Scientist: What is the target, and where is its site?

Colleague: It is a WXG100 family type VII secretion target from Brachybacterium phenoliresistens. The site runs along its helices and takes in neighbouring loops.

Scientist: The target sequence is: MKKGMNPAAVQQMATQISTAGEDVRGKFDGANARIQELDWTGEDADRYRGEFADQIGQLVQQVVQGAQDFSDRAIQNAQQQTDTSSQ

The starting 90-residue minibinder, which carries every mutation, is: SKKIDKQMRLIKKALKEFLKLMKNIDEEDVESIQKIVDKFREEVEEAVDEEEEGGGGDEAEAEILKIIIEILLAVIVLLILALDFAENNQ

Predicted starting complex, target first:
Amino acid sequence: MKKGMNPAAVQQMATQISTAGEDVRGKFDGANARIQELDWTGEDADRYRGEFADQIGQLVQQVVQGAQDFSDRAIQNAQQQTDTSSQ
Amino acid sequence: SKKIDKQMRLIKKALKEFLKLMKNIDEEDVESIQKIVDKFREEVEEAVDEEEEGGGGDEAEAEILKIIIEILLAVIVLLILALDFAENNQ
Repeated sequence: MKKGMNPAAVQQMATQISTAGEDVRGKFDGANARIQELDWTGEDADRYRGEFADQIGQLVQQVVQGAQDFSDRAIQNAQQQTDTSSQ
Repeated sequence: SKKIDKQMRLIKKALKEFLKLMKNIDEEDVESIQKIVDKFREEVEEAVDEEEEGGGGDEAEAEILKIIIEILLAVIVLLILALDFAENNQ
């Protein structure tokens, strides 16, 4: 990791990433519910509903987890830096 | 439809690219990350323009395309934040 950003700024940016990941999840959940409710029928509609729920849903969950894991790691590293900097 | 298939592929690609970026963020230089973000911005802007220019068509298809675009925009925000982090930590 290159030096440069103070620990408080790192924590703020990490939190923004975690929050944006949750926002993607919220958008996906709303979209999935809306797609399930649409008056849209046929083999194409059934396929797209399944693909959206399964494939996009799995990727969204991985993104949310990845953003949270990244945020946790960045915050922990910033906390260690703060502790080391104390007199 | 072909438009929905294209947008599905784009959202999958964006999500996978974010995951790859998070794993490699300390190793990627800022210029490489910027190019990835810029490319996805252009692809999403094209999708928005195609939705506006396409007009008409099936009401359900138009609704789905709008929904997918909203998710793509949220993923772009996530990618931009990752870029900002890289810029301030390299």

Colleague: All structures and binding effects here are computed and would need experimental confirmation.

Scientist: What happens to affinity with phenylalanine in place of Met8 and glutamate in place of Asp84?

Colleague: Predicted affinity rises, making this the working design. Phe8 keeps methionine's contacts with target Phe52 and Ile56 and adds Tyr48 and Glu51, so its ring plausibly fills that patch better. Position 84 still only grazes target Met13.

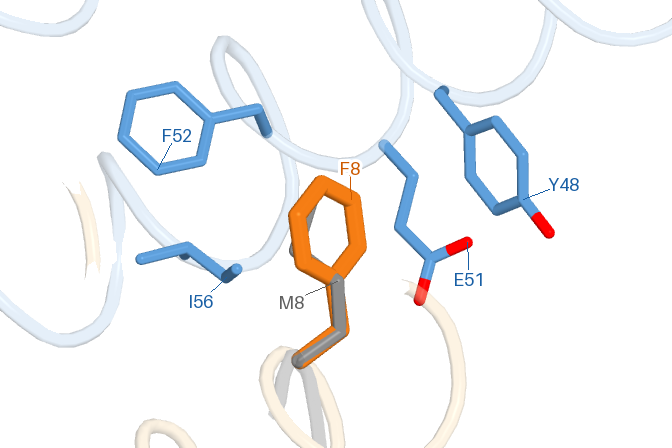
Phenylalanine in place of Met8 beside target Tyr48, Glu51, Phe52 and Ile56, with old side chain gray, new orange and target blue. The close-ups each come from a single predicted structure, whose polar contacts are dashed; the text counts only contacts that most of the models share.

Scientist: Should leucine in place of Phe8, glycine in place of Ala60 and serine in place of Glu63 bind worse than the working design?

Colleague: Yes, the prediction is worse. Leu8 loses target Phe52, Gly60 leaves target Trp40, and Ser63 lacks the salt bridge to target Arg34. Any could matter.

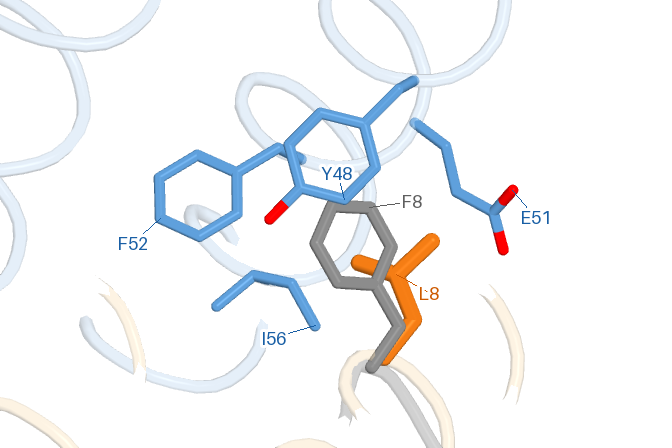
Leucine in place of Phe8, with target Tyr48, Glu51, Phe52 and Ile56.

Scientist: Is complex formation favoured by tryptophan in place of both Ile11 and Phe18, with valine in place of Glu63?

Colleague: It is strongly disfavoured in the model. The tryptophans reach no new partners despite their bulk, and Val63 gives up the bridge to target Arg34.

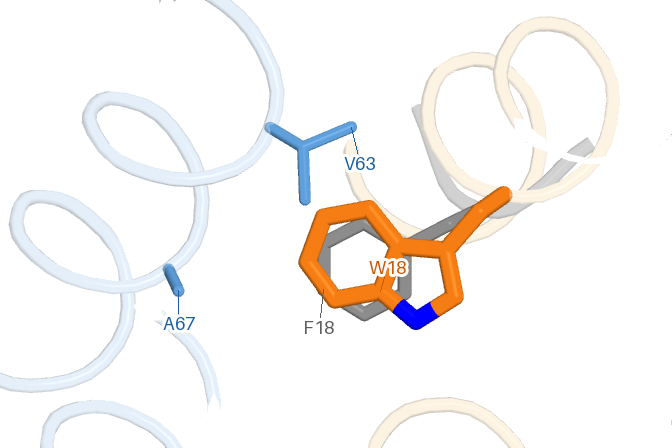
Tryptophan in place of Phe18, with target Val63 and Ala67.

Scientist: Do glutamate in place of Ile11, methionine in place of Glu63 and tyrosine in place of Phe85 make a stronger binder?

Colleague: No, a far weaker one is predicted, with no reliable placement. Putting charge where isoleucine met target Ile56 may be costly, but that is inference.

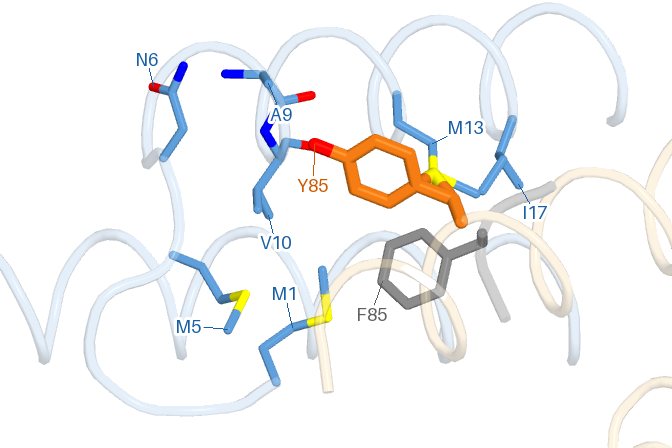
Tyrosine in place of Phe85, with target Val10, Met13 and Ile17.

Scientist: True or false: serine in place of Lys12, arginine in place of Leu81 and glutamine in place of Glu84 weaken binding.

Colleague: False; predicted binding barely shifts, and the working design stays. Ser12 loses the salt bridge to target Glu51 and hydrogen bond to Gln55, suggesting both are dispensable. Arg81 retains target Gln16 and Ile17.

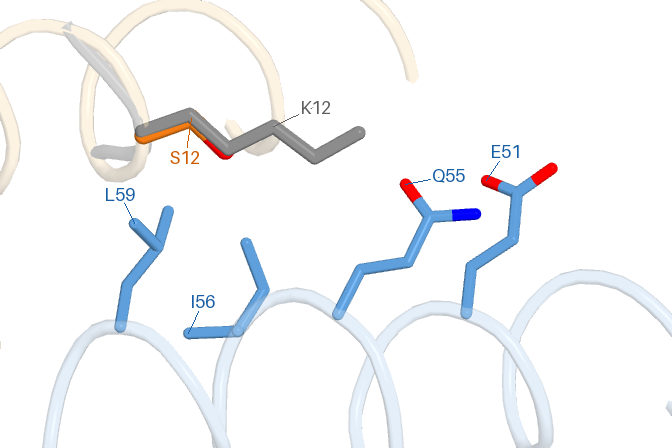
Serine in place of Lys12, with target Glu51, Gln55, Ile56 and Leu59.

Scientist: How does affinity respond to alanine in place of Ser1, tryptophan in place of Glu63 and asparagine in place of Ile71?

Colleague: Computed affinity falls sharply, and the pose is uncertain. Ile71 lay against target Phe28, Ala31 and Phe52, probably poor surroundings for an amide. Glu63's charge also goes.

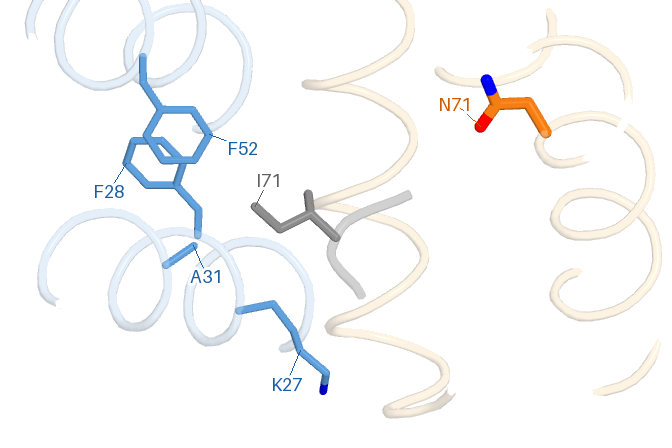
Asparagine in place of Ile71, overlaid on the earlier pose, with target Lys27, Phe28, Ala31 and Phe52.

Scientist: Would leucine in place of Phe8, glutamate in place of Leu15 and glycine in place of Ile64 bind worse?

Colleague: Yes, far worse by prediction. Leu8 retains only target Glu51, Glu15 leaves target Val60 and Val63, and Gly64 abandons target Ile35, Leu38 and Trp40. Much hydrophobic packing disappears together.

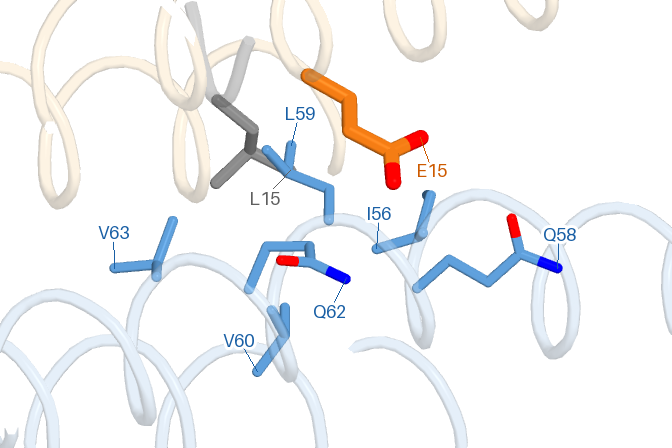
Glutamate in place of Leu15, with target Leu59, Val60, Gln62 and Val63.

Scientist: Do phenylalanine in place of Asp5 and isoleucine in place of Phe85 favour or disfavour the complex?

Colleague: Neither, in the model, so neither is kept. Phe5 trades a hydrogen bond to target Tyr48 for packing on Asp44. Ile85 holds target Met13 and Phe70 but loses Val10, Ile17 and Ala74. Gains and losses may cancel.

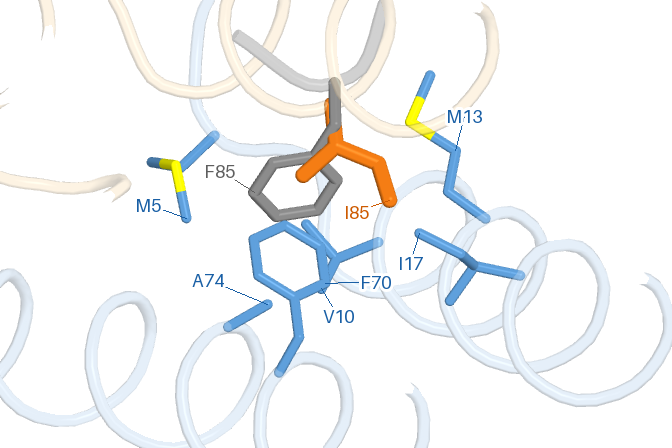
Isoleucine in place of Phe85, with target Val10, Met13, Ile17 and Phe70.

Scientist: Is the variant with leucine in place of both Phe18 and Ile64 stronger?

Colleague: No, it is predicted to be weaker. Leu18 loses target Ala67, and Leu64 exchanges target Leu38 for Tyr48. Shape seems to matter even among hydrophobic side chains.

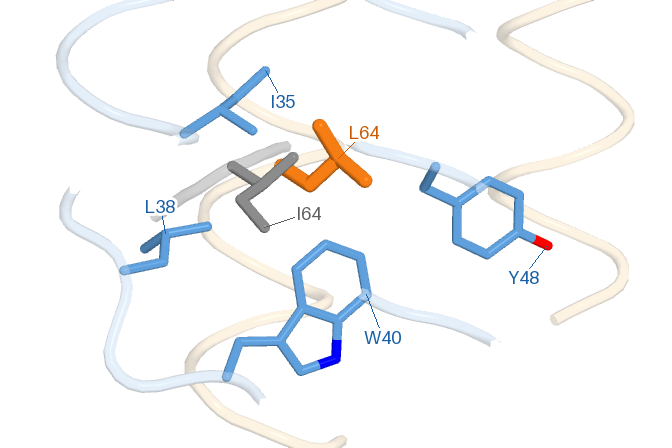
Leucine in place of Ile64, with target Ile35, Leu38, Trp40 and Tyr48.

Scientist: True or false: tyrosine in place of Leu15 and asparagine in place of Phe85 weaken binding.

Colleague: True; modelled binding is far weaker, without a dependable pose. Tyrosine may crowd target Leu59, Val60 and Val63, while asparagine probably suits the oily patch around target Met13 poorly.

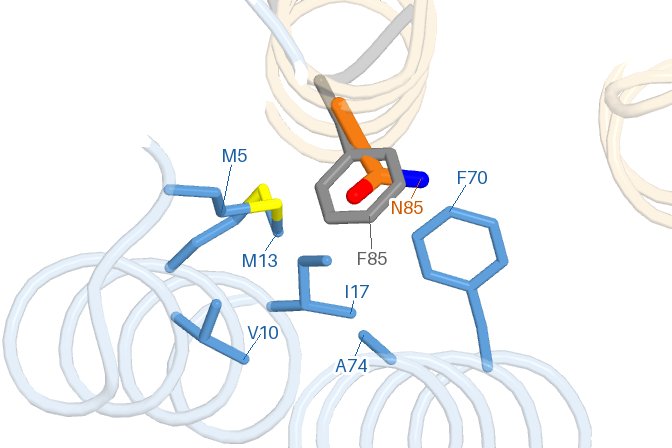
Asparagine in place of Phe85, with target Val10, Met13, Ile17 and Phe70.

Scientist: What do tyrosine in place of Ile64, valine in place of Ala82 and tyrosine in place of Phe85 do to affinity?

Colleague: Predicted affinity rises, and all three enter the working design. Tyr64 keeps target Ile35 and Trp40, loses Leu38, and adds packing and a backbone hydrogen bond with Tyr48, a plausible gain. Val82 only brushes target Ile17. Tyr85 loses target Val10 and Ala74, yet is evidently tolerated here.

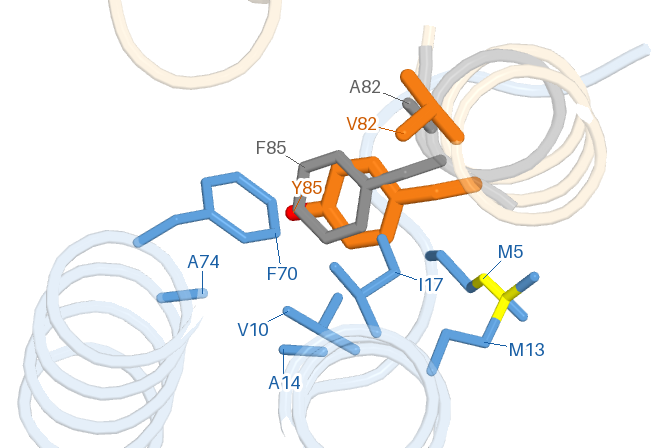
Tyrosine in place of Phe85 and valine in place of Ala82, with target Met13, Ile17 and Phe70.

Scientist: Should we expect worse binding from glutamate in place of Asp58, leucine in place of Ala74 and tryptophan in place of Leu78?

Colleague: Yes, worse is expected. Trp78 reaches beyond target Ala20 to Ile17, Gly21, Val24, Val63 and Ala67, and Leu74 adds target Val24. But binder Phe18 loses target Ile17 and Ala67, so the bulk may displace existing packing.

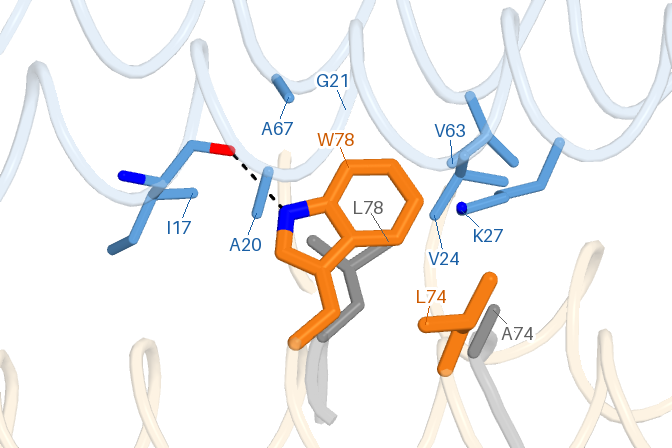
Tryptophan in place of Leu78 and leucine in place of Ala74, with target Ile17, Ala20 and Val24.

Scientist: Is the complex favoured by valine in place of Lys16, phenylalanine in place of Tyr85 and isoleucine in place of Asn88?

Colleague: Predicted formation is essentially unaffected, so the working design stands. Phe85 regains target Val10 and Ala74, Val16 loosens from target Leu59, and Ile88 swaps target Met5 for Ala9. Either ring seems acceptable at 85.

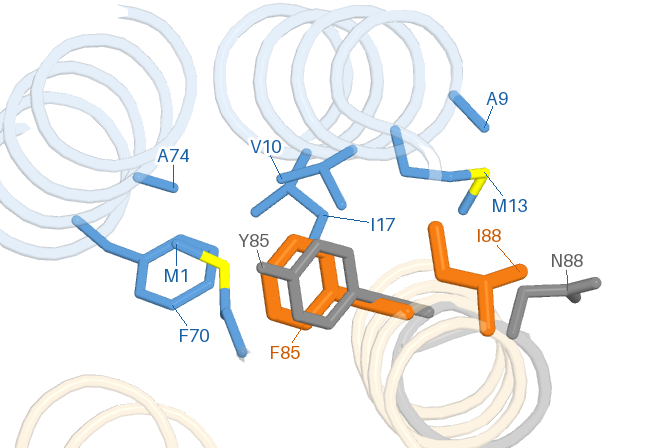
Phenylalanine in place of Tyr85 and isoleucine in place of Asn88, with target Ala9, Val10 and Met13.

Scientist: Do leucine in place of Ile68, alanine in place of Leu78 and valine in place of Asn89 strengthen binding?

Colleague: Yes, it is predicted stronger, and all three are carried forward. Leu68 meets target Phe52, where isoleucine had no steady contact, and Val89 moves from target Met5 to Val10. Ala78 hardly touches the target, perhaps leaving room for binder Met22 and Val82, which now pack on target Ile17.

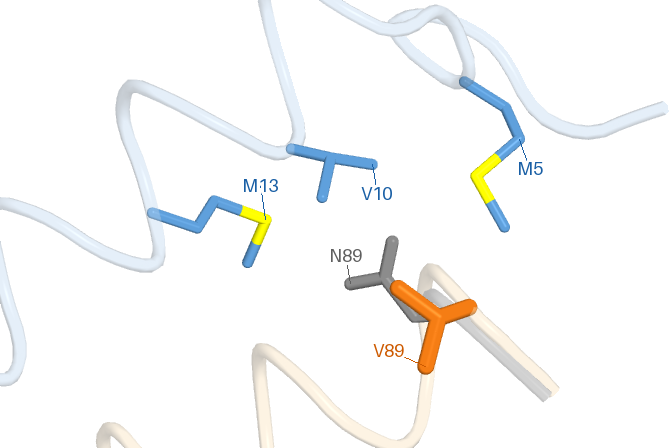
Valine in place of Asn89, with target Met5, Val10 and Met13.

Scientist: True or false: tyrosine in place of both Ile67 and Ala78, with valine in place of Glu84, weakens binding.

Colleague: True, greatly so in the prediction. Tyr67 finds no new partners. Tyr78 gains many, including target Ile17 and Ala67, but binder Phe8 loses target Phe52 and binder Leu15 loses target Val60. Again, bulk may disturb the fit.

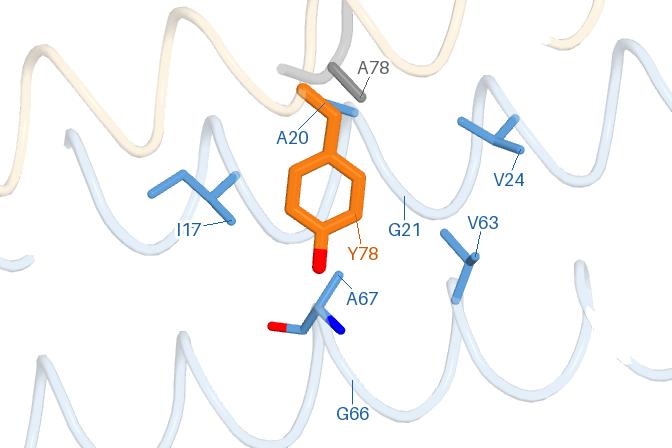
Tyrosine in place of Ala78, with target Ile17, Ala20, Val63 and Ala67.

Scientist: What becomes of affinity with lysine in place of Leu19, aspartate in place of Glu84 and glutamate in place of Tyr85?

Colleague: Computed affinity falls. Lys19 hydrogen-bonds to target Gln62 but loses Val63, while Glu85 leaves target Val10, Ile17 and Phe70. Charges probably serve these hydrophobic surfaces badly.

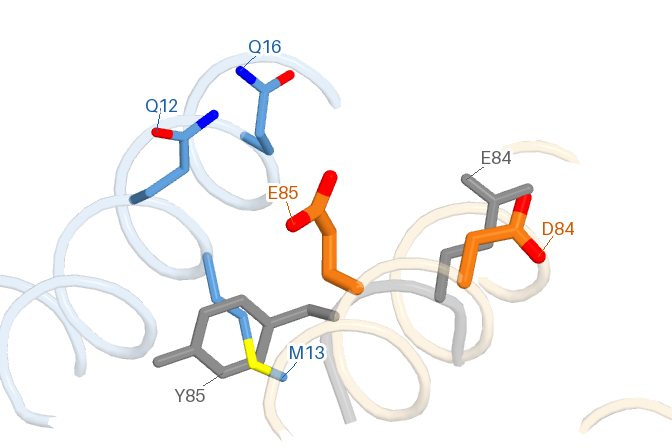
Glutamate in place of Tyr85 and aspartate in place of Glu84, with the old binder overlaid on the new pose beside target Gln12, Met13 and Gln16.

Scientist: Would isoleucine in place of Met22, leucine in place of Tyr64 and phenylalanine in place of Ile67 bind worse?

Colleague: Yes, worse in the model. Ile22 loses target Ile17 and Ala67, Leu64 loses packing and hydrogen bonding with target Tyr48, and Phe67 loses target Ile35. Their separate costs are unknown.

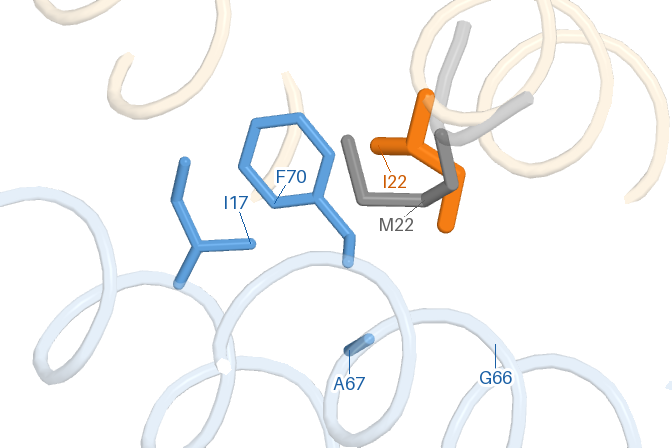
Isoleucine in place of Met22, with target Ile17, Gly66, Ala67 and Phe70.

Scientist: Which design is best overall?

Colleague: The working design with Phe8, Tyr64, Leu68, Ala78, Val82, Glu84, Tyr85 and Val89. It is predicted to bind far better than the start, with a confidently modelled interface.

Its sequence is: SKKIDKQFRLIKKALKEFLKLMKNIDEEDVESIQKIVDKFREEVEEAVDEEEEGGGGDEAEAEYLKILIEILLAVIVALILVLEYAENVQ

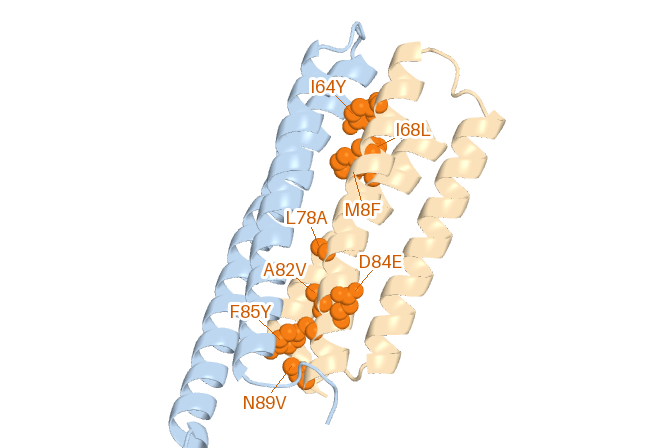
The final complex, target pale blue and binder pale orange, with side chains differing from the start as orange spheres.

Scientist: So what does this target want?

Colleague: The predictions favour fitted hydrophobic packing from the binder's first and third helices, though grouped mutations leave individual credit uncertain. They favour Phe8 and Leu68 against target Phe52, Tyr64 against target Trp40 and Tyr48, and an aromatic ring at 85 against target Met13 and Phe70. Binder Ile11, Leu15, Phe18, Leu19, Met22, Ile67 and Ile71 supply further nonpolar packing, while Glu63 pairs with target Arg34. They argue against losing that glutamate, putting large rings at 78, or placing charges or amides at 11, 15, 19, 71 and 85.